# Reading a nanobody interface on a Barnesiella PepSY-like protein

The surface this nanobody covers is a patch of helices and adjoining loops, where small side chains and exposed backbone lie among hydrophobic and polar groups. It belongs to a putative beta-lactamase-inhibitor-like PepSY-like domain-containing protein from Barnesiella.

Target sequence: MKKILCSFMVLFAWVAMSSCDDDKRVDYQYLPAAIHQFVDNYFADVQVLKAEEEDDEPRYKLWLSNGFELKFYRDGGWQEVDGNLQVLPSALQIGILPGNLLTYTATQYPDAGIVEVSRYRWGYQIELNTAPVTEVKFNNDGEVTTTGGGR

Starting nanobody (VHH) sequence: EVQLVESGGRLVRTGGSLRLSCAASGRTSGVFVMGWFRQAPGKEREVVAASSVYKGYTWHADFVKGRFTISRDNAKNTVYLQMNSLKPEDTAVYYCAAFAFIGSSGGVKRYWGQGTQVTVSS

Here is the predicted structure of the unmutated complex.
């Protein structure tokens, strides 16, 4: 009698586990070249542990071996760099952030570091490693703004 | 280690103009922001203007917009503050500041000059 839920679910769960657990999982090597260039530029000694593709934007999410998580749009443009409370590498901050954003943050929050940034059509949102975490929003010109709802 | 030397502070009349300068020396390769702060007697130090070293962006506090302008001379590693339409409430010690990354980690160190006195008489 083959009435083990796991054995029957192993045959059906092969399809279901692919649909439930790994239906979003993709092979990093086949992602857009811009994503590879981003990782190579800013995370050269770091391995990509896992990649997923979503139905909507941001299209791609990566988990890195150093604890960083990255999100990208369908065109391969970066959407989020999440250090999980680690400060973003200096080359990355210089490379992807507006000068006004860096200037404001350095002068207004001199004892904190940027641990996360998200890019939206309206601008940028950063997280600072204050206690509790501080969020600051910037428009596309790098000026502080109160507008923008995470889109 | 970055050294900052300010100059140009003096007594001026209300409505007058003044230009401050700040020369940076030492290990300046990690500096990504230079700027001006001020401190009036009995008040906290406040940011006046700042400039990104590598992208040409500038920022000015609202209380000085239209009157003060920060600029850089990259060849001289020098930042300037042009101060126009001065008011008595602009009277303060003006400090140059530099913000530098410490290696690749994204940590930041702040450097300060000694300050230069600006006095605006009524």
């Amino acid at each position: 009698m083959k009435k083990i839920l796991c054995s029957f679910m192993v045959l059906f769960a092969w399809v279901a586990m692919s649909s439930c657990d790994d239906d979003k999982r993709v092979d990093y090597q086949y992602l857009p070249a811009a994503i590879h260039q981003f990782v190579d530029n800013y995370f050269a000694d770091v391995q990509v542990l896992k990649a997923e593709e979503e139905d909507d934007e941001p299209r791609y999410k990566l988990w890195l071996s150093n604890g960083f998580e990255l999100k990208f749009y369908r065109d391969g443009g970066w959407q989020e760099v999440d250090g999980n409370l680690q400060v973003l590498p200096s080359a990355l901050q210089i490379g992807i952030l507006p000068g006004n954003l860096l200037t404001y943050t350095a002068t207004q929050y001199p004892d904190a570091g940027i641990v996360e940034v998200s890019r939206y059509r309206w601008g940028y949102q950063i997280e600072l490693n204050t206690a509790p975490v501080t969020e600051v929003k910037f428009n596309n010109d790098g000026e502080v703004t109160t507008t923008g709802g995470g889109r | 280690e970055v050294q900052l030397v300010e100059s140009g502070g003096r007594l001026v009349r209300t409505g007058g103009s003044l230009r401050l300068s700040c020369a940076a020396s030492g290990r300046t390769s990690g500096v990504f922001v230079m700027g001006w702060f001020r401190q009036a007697p009995g008040k906290e130090r406040e940011v006046v203007a700042a400039s990104s070293v590598y992208k040409g962006y500038t920022w000015h506090a609202d209380f000085v917009k239209g009157r003060f302008t920060i600029s850089r001379d990259n060849a001289k590693n020098t930042v300037y503050l042009q101060m126009n339409s001065l008011k008595p409430e602009d009277t303060a010690v003006y400090y140059c500041a530099a913000f530098a990354f410490i290696g690749s980690s994204g940590g930041v160190k702040r450097y300060w000059g000694q300050g230069t006195q600006v006095t605006v008489s009524s």

Numbering runs sequentially along each chain, rather than by an antibody scheme. At the outset, the binder's CDR1 loop rests on target Thr103 and Ala106, CDR2 lies along the stretch from Ile94 to Tyr104, and CDR3 reaches from Ser90 to Asp111.

Every structure and every change in binding here comes from computation, not measurement. Each variant is made from, and compared with, the best design so far, called the reference.

## 1. G103N

Q: Binder Gly103, in CDR3, hydrogen-bonds through its backbone to target Ser90. Would we expect G103N to bind less well than the reference?

A: No, comparable binding is predicted. Asparagine keeps the bond, which needs no particular side chain. The starting design remains the reference.

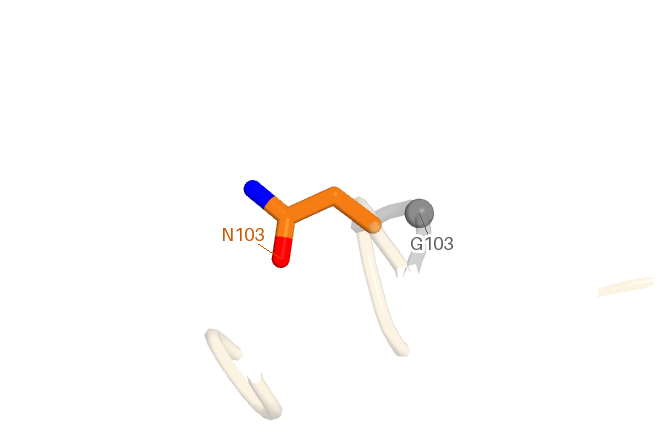
G103N, with the old side chain gray and the new one orange; target residues, blue in these close-ups, are too distant to appear here. Here and below, any dashes link polar atoms that lie close in one sampled model; the text counts only contacts that most of the models share.

## 2. S52T

Q: Binder Ser52, in CDR2, sits against target Gly99. Would ordering S52T be expected to give us a better binder?

A: No, an equivalent one is predicted, and serine stays. Threonine meets the same glycine, and its extra methyl group seems to bring no net benefit.

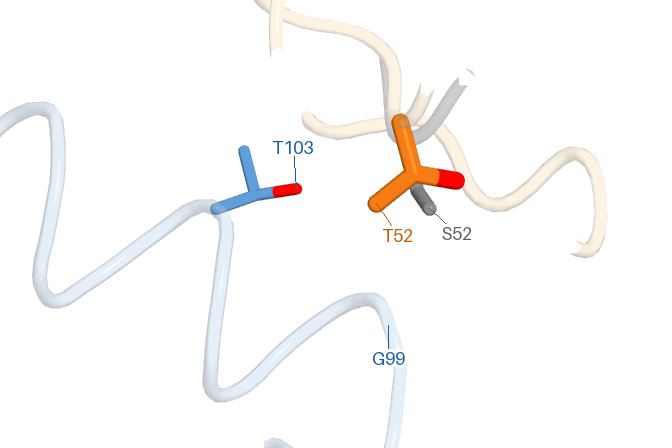
S52T beside target Gly99 and Thr103.

## 3. G107L

Q: Binder Gly107, in CDR3, makes no consistent contact with the target. Does G107L favour predicted binding or disfavour it?

A: It favours predicted binding, and this variant becomes the reference. Leucine reaches Val87 in a target loop. Burying these hydrophobic side chains together probably explains the gain, even though binder Lys55 and Tyr57 lose some contacts in this model.

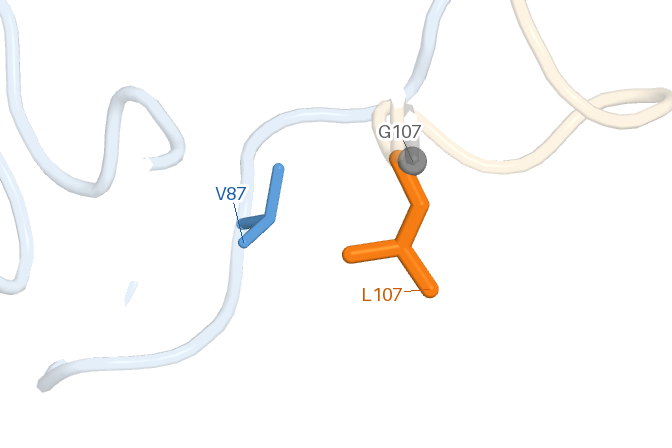
G107L beside target Val87.

## 4. S52N

Q: In the new reference, binder Ser52 only grazes target Gly99 and Thr103. Is weaker binding predicted for S52N?

A: No, similar binding is expected, so the reference stands. Asparagine settles against Gly99, but closer contact alone appears to earn little here.

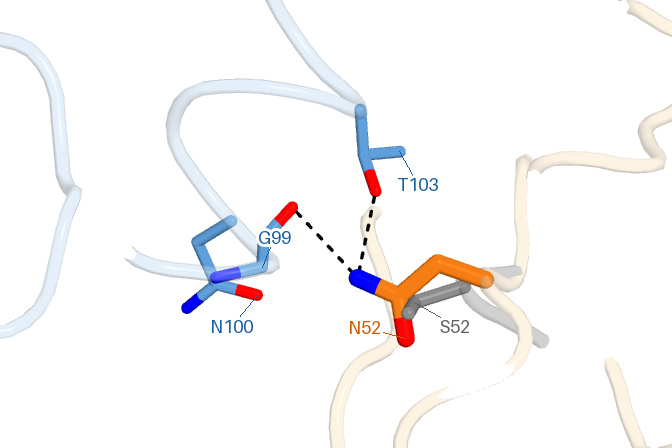
S52N with target Gly99, Asn100 and Thr103.

## 5. F99D

Q: Binder Phe99, in CDR3, lies on Ala106 and Thr107 of a target helix. Going by the prediction, would F99D be a better binder to order?

A: No, it is predicted to be far worse, and phenylalanine stays. The model cannot place this variant reliably, so its contacts are unknown. A likely cause is the exchange of a broad nonpolar ring for a short, charged group that is costly to bury.

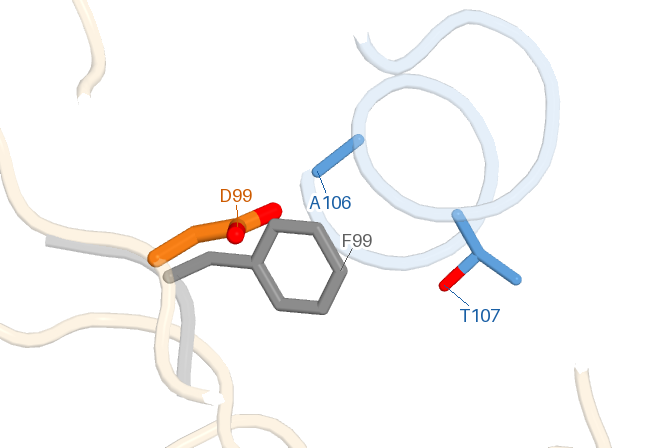
F99D with target Ala106 and Thr107.

## 6. Y54W

Q: Binder Tyr54, in CDR2, leans on target Ile94. Does Y54W help modelled binding or hinder it?

A: Neither, the prediction suggests, and tyrosine stays. Tryptophan rests on target Leu102 instead, apparently trading one hydrophobic partner for another of similar worth.

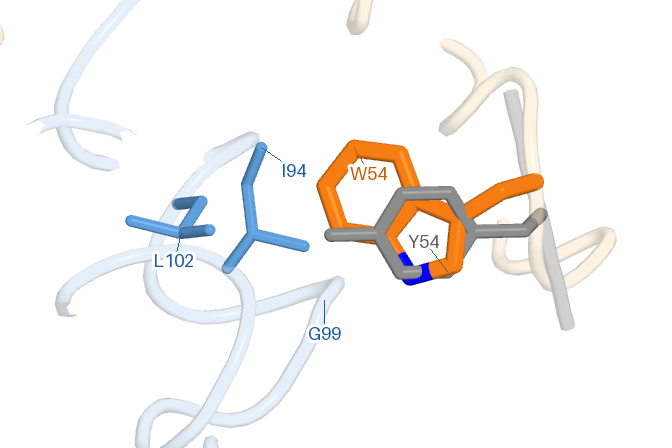
Y54W among target Ile94, Gly99 and Leu102.

## 7. G103H

Q: Binder Gly103 makes only glancing contact with target Ser90 in the current reference. Would we expect G103H to bind less well?

A: Yes, weaker binding is predicted, so glycine stays. Histidine also just brushes Ser90, and the contacts do not explain the loss. Since asparagine is tolerated in the starting design, the bulkier ring may be what suits this loop poorly.

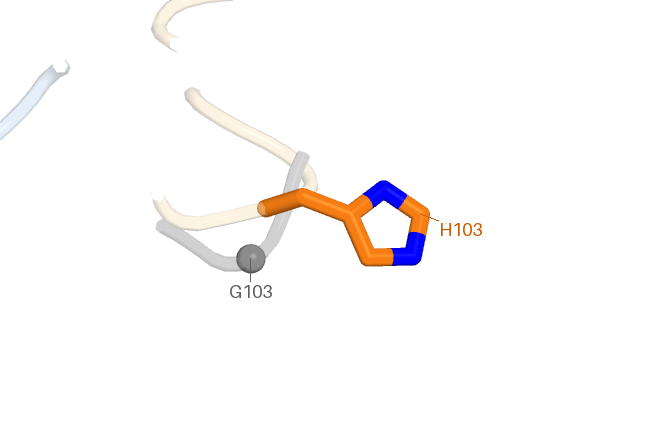
G103H, with no target residue near enough to draw.

## 8. G106K

Q: Binder Gly106, in CDR3, skims target Val87, Leu88, Pro89, Ser90 and Gln93. Would ordering G106K improve on what we have?

A: No, it gives a far worse binder by prediction, so the reference is kept. No dependable bound arrangement emerges. Glycine may let CDR3 pass close to this stretch of the target, leaving no room for a long, charged lysine.

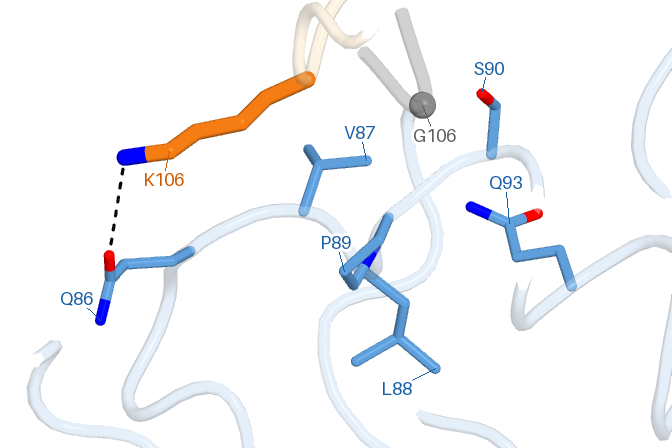
G106K with target Gln86 through Ser90, and Gln93.

## 9. F99V

Q: Return to binder Phe99, whose ring covers target Ala106 and Thr107. Is F99V predicted to favour binding or disfavour it?

A: It strongly disfavours computed binding. Valine touches Ala106 but misses Thr107, and binder framework residue Val47 loses its contact with that threonine too. Binder Arg110 gains a hydrogen bond to the Thr107 backbone, without making up the loss. Together with F99D, this suggests that the position needs size and reach as well as nonpolar character. Phenylalanine stays.

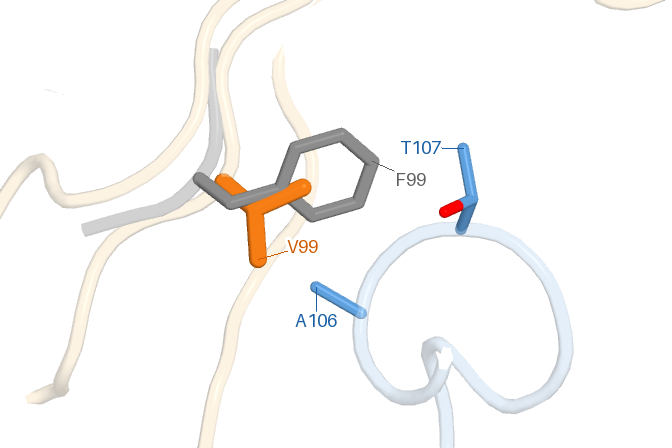
F99V against target Ala106 and Thr107.

## 10. Y57S

Q: Binder Tyr57, in CDR2, lies across target Gly99, Asn100 and Thr103. Is Y57S predicted to bind less well than the reference?

A: No, better binding is predicted, and Y57S joins G107L in the reference. Serine still touches Gly99 and Asn100 and adds a hydrogen bond to the Asn100 backbone. Its short side chain probably puts a hydroxyl where the much longer tyrosine cannot.

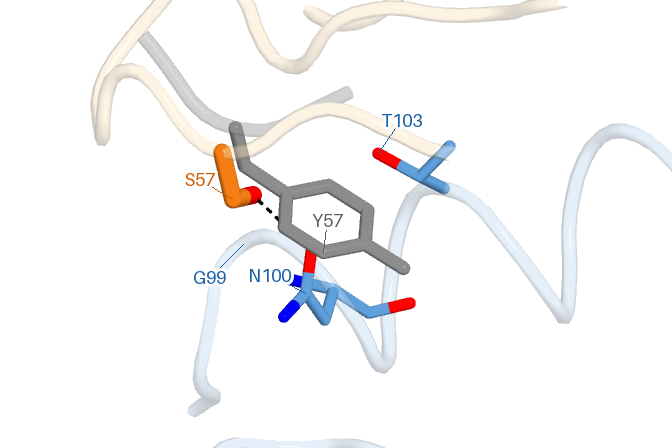
Y57S beside target Gly99, Asn100 and Thr103.

## 11. K55D

Q: In this reference, binder Lys55 of CDR2 hydrogen-bonds to the backbone of target Ile94 and Leu97 and touches Gly99. Would ordering K55D be expected to give us a better binder?

A: Yes, a better one is predicted, and the mutation is carried forward. Aspartate gives up lysine's bonds, stays against Gly99 and hydrogen-bonds to its backbone. Gly99 lies at the start of a helix, where free backbone NH groups tend to welcome a carboxylate, which plausibly explains the gain.

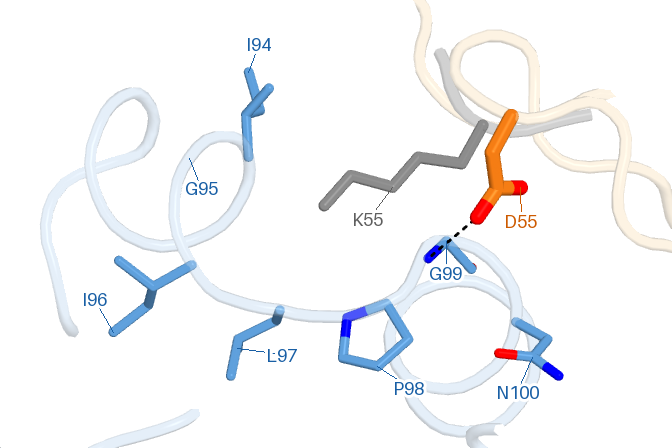
K55D along the target stretch from Ile94 to Asn100.

## 12. S51T

Q: Binder Ser51, in CDR2, scarcely reaches target Thr103. Does S51T work for computed binding or against it?

A: Neither, according to the prediction, and the reference is unchanged. Threonine is just as marginal to the interface, so its added methyl probably has little to act on.

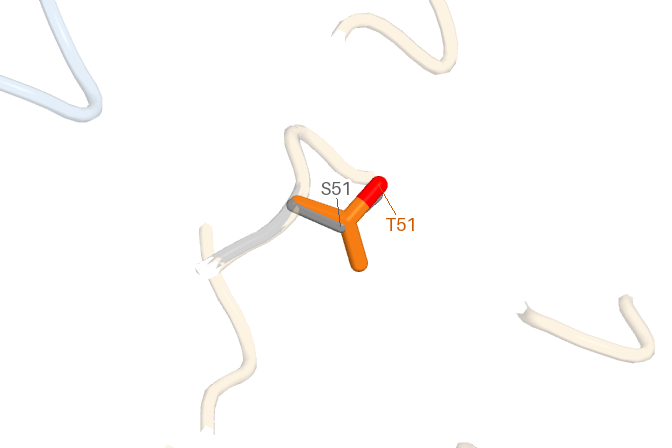
S51T, with no target residue close enough to show.

## 13. Y54F

Q: Binder Tyr54 still rests on target Ile94. Should we expect Y54F to weaken binding?

A: No, comparable binding is expected, and tyrosine is retained. Phenylalanine keeps the Ile94 contact. With tryptophan also tolerated, the tyrosine hydroxyl appears dispensable.

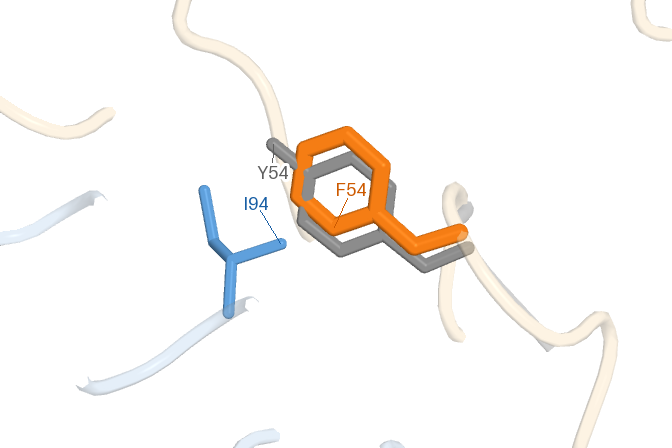
Y54F beside target Ile94.

## 14. G106I

Q: Consider binder Gly106 again, lightly touching target Val87 through Ser90, and Gln93. As modelled, would G106I be a better binder to order?

A: No, a far worse one is predicted, and glycine stays. The variant cannot be positioned on the target with confidence. Charged lysine and hydrophobic isoleucine fare alike, which points to a lack of space, or to a backbone shape that needs glycine.

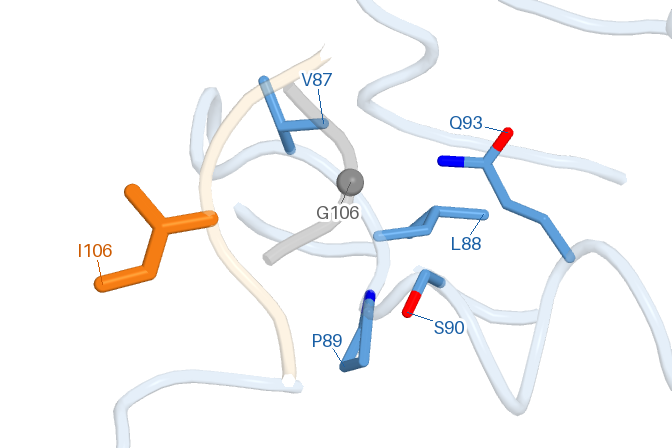
G106I laid onto the earlier design's pose, with target Val87 through Ser90, and Gln93.

## 15. V33H

Q: Binder Val33, in CDR1, sits against Thr103 on a target helix. Does V33H favour modelled binding or disfavour it?

A: It heavily disfavours predicted binding, so valine stays. Histidine still meets Thr103, while binder Ser104 in CDR3 loses a backbone hydrogen bond to target Ser90. The larger, more polar ring may disturb how the nanobody seats, though the contacts explain so large a loss only in part.

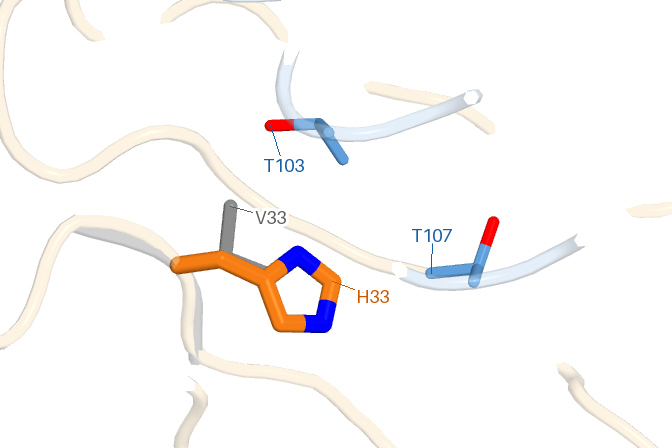
V33H with target Thr103 and Thr107.

## 16. S51I

Q: Binder Ser51 remains at the fringe of target Thr103. Is poorer binding expected from S51I?

A: No, much the same binding is predicted, and serine stays. Isoleucine also only grazes Thr103. As with threonine, the side chain seems to contribute little to the interface.

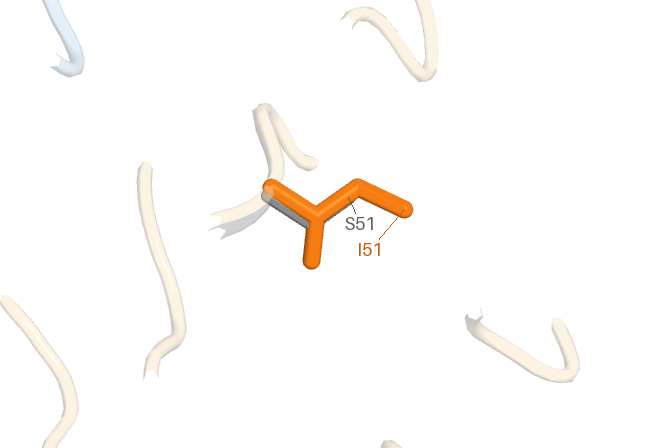
S51I, with no target residue within drawing distance.

## 17. W59Y

Q: Binder Trp59, in CDR2, now lightly brushes target Thr103, Tyr104 and Gln108. By prediction, would ordering W59Y get us a better binder?

A: No, an equivalent one is predicted, and the reference holds. Tyrosine lies against Tyr104 and hydrogen-bonds to Gln108. That bond may merely replace those both groups would otherwise make with water.

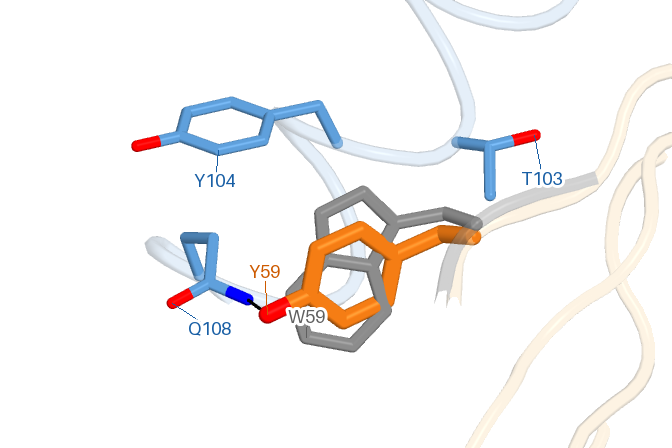
W59Y with target Thr103, Tyr104 and Gln108.

## 18. S57T

Q: Binder Ser57 touches target Asn100 and hydrogen-bonds to its backbone. Does S57T help computed binding or hinder it?

A: Neither, it seems from the prediction, so serine stays. Threonine preserves the contact and the bond, supporting the idea that a hydroxyl on a short side chain is what matters here.

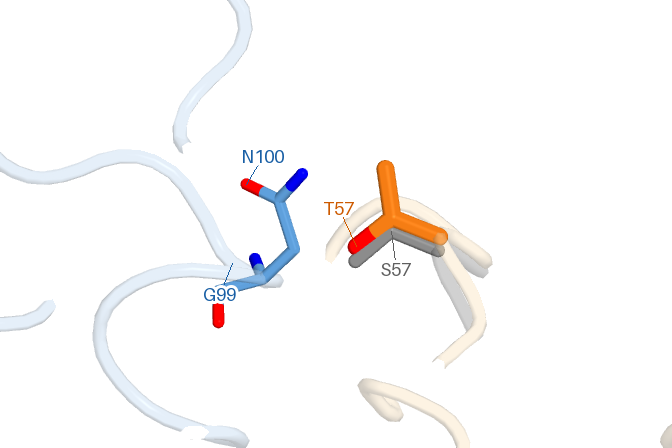
S57T beside target Gly99 and Asn100.

## What this target asks of a binder

The best design overall is G107L/Y57S/K55D. It is predicted to bind far better than the start, and its interface is modelled with confidence.

Final sequence: EVQLVESGGRLVRTGGSLRLSCAASGRTSGVFVMGWFRQAPGKEREVVAASSVYDGSTWHADFVKGRFTISRDNAKNTVYLQMNSLKPEDTAVYYCAAFAFIGSSGLVKRYWGQGTQVTVSS

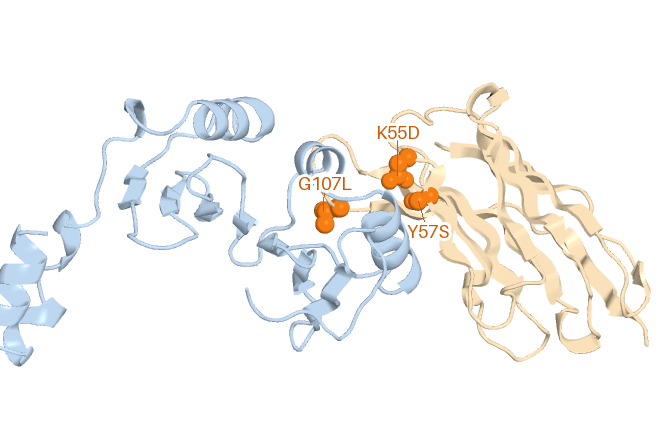
The final complex, with the target pale blue, the binder pale orange and the side chains that differ from the start as orange spheres.

Against the target helix bearing Thr103, Ala106 and Thr107, the predictions favour nonpolar side chains of a fitting size: compact valine at binder position 33 and broad phenylalanine at 99. Near the start of that helix, they favour short polar groups that bond to the backbone of target Gly99 and Asn100: aspartate at binder position 55, and serine or threonine at 57. Beside the target loop containing Val87, they favour glycine at binder position 106 and hydrophobic leucine at 107.

The final model also keeps binder Phe101 against target Ser90, Gln93 and Ile94, and a salt bridge from binder Arg110 to target Asp111, although no variant tests their worth. Binder positions 51 and 52 accept the substitutions tried, and 54 and 59 accept other aromatic rings, all without predicted gain.

What the predictions advise against is shrinking or charging binder Phe99, putting histidine at binder position 33 or 103, and adding bulk at binder Gly106, where contact looks faint but there appears to be little room for change.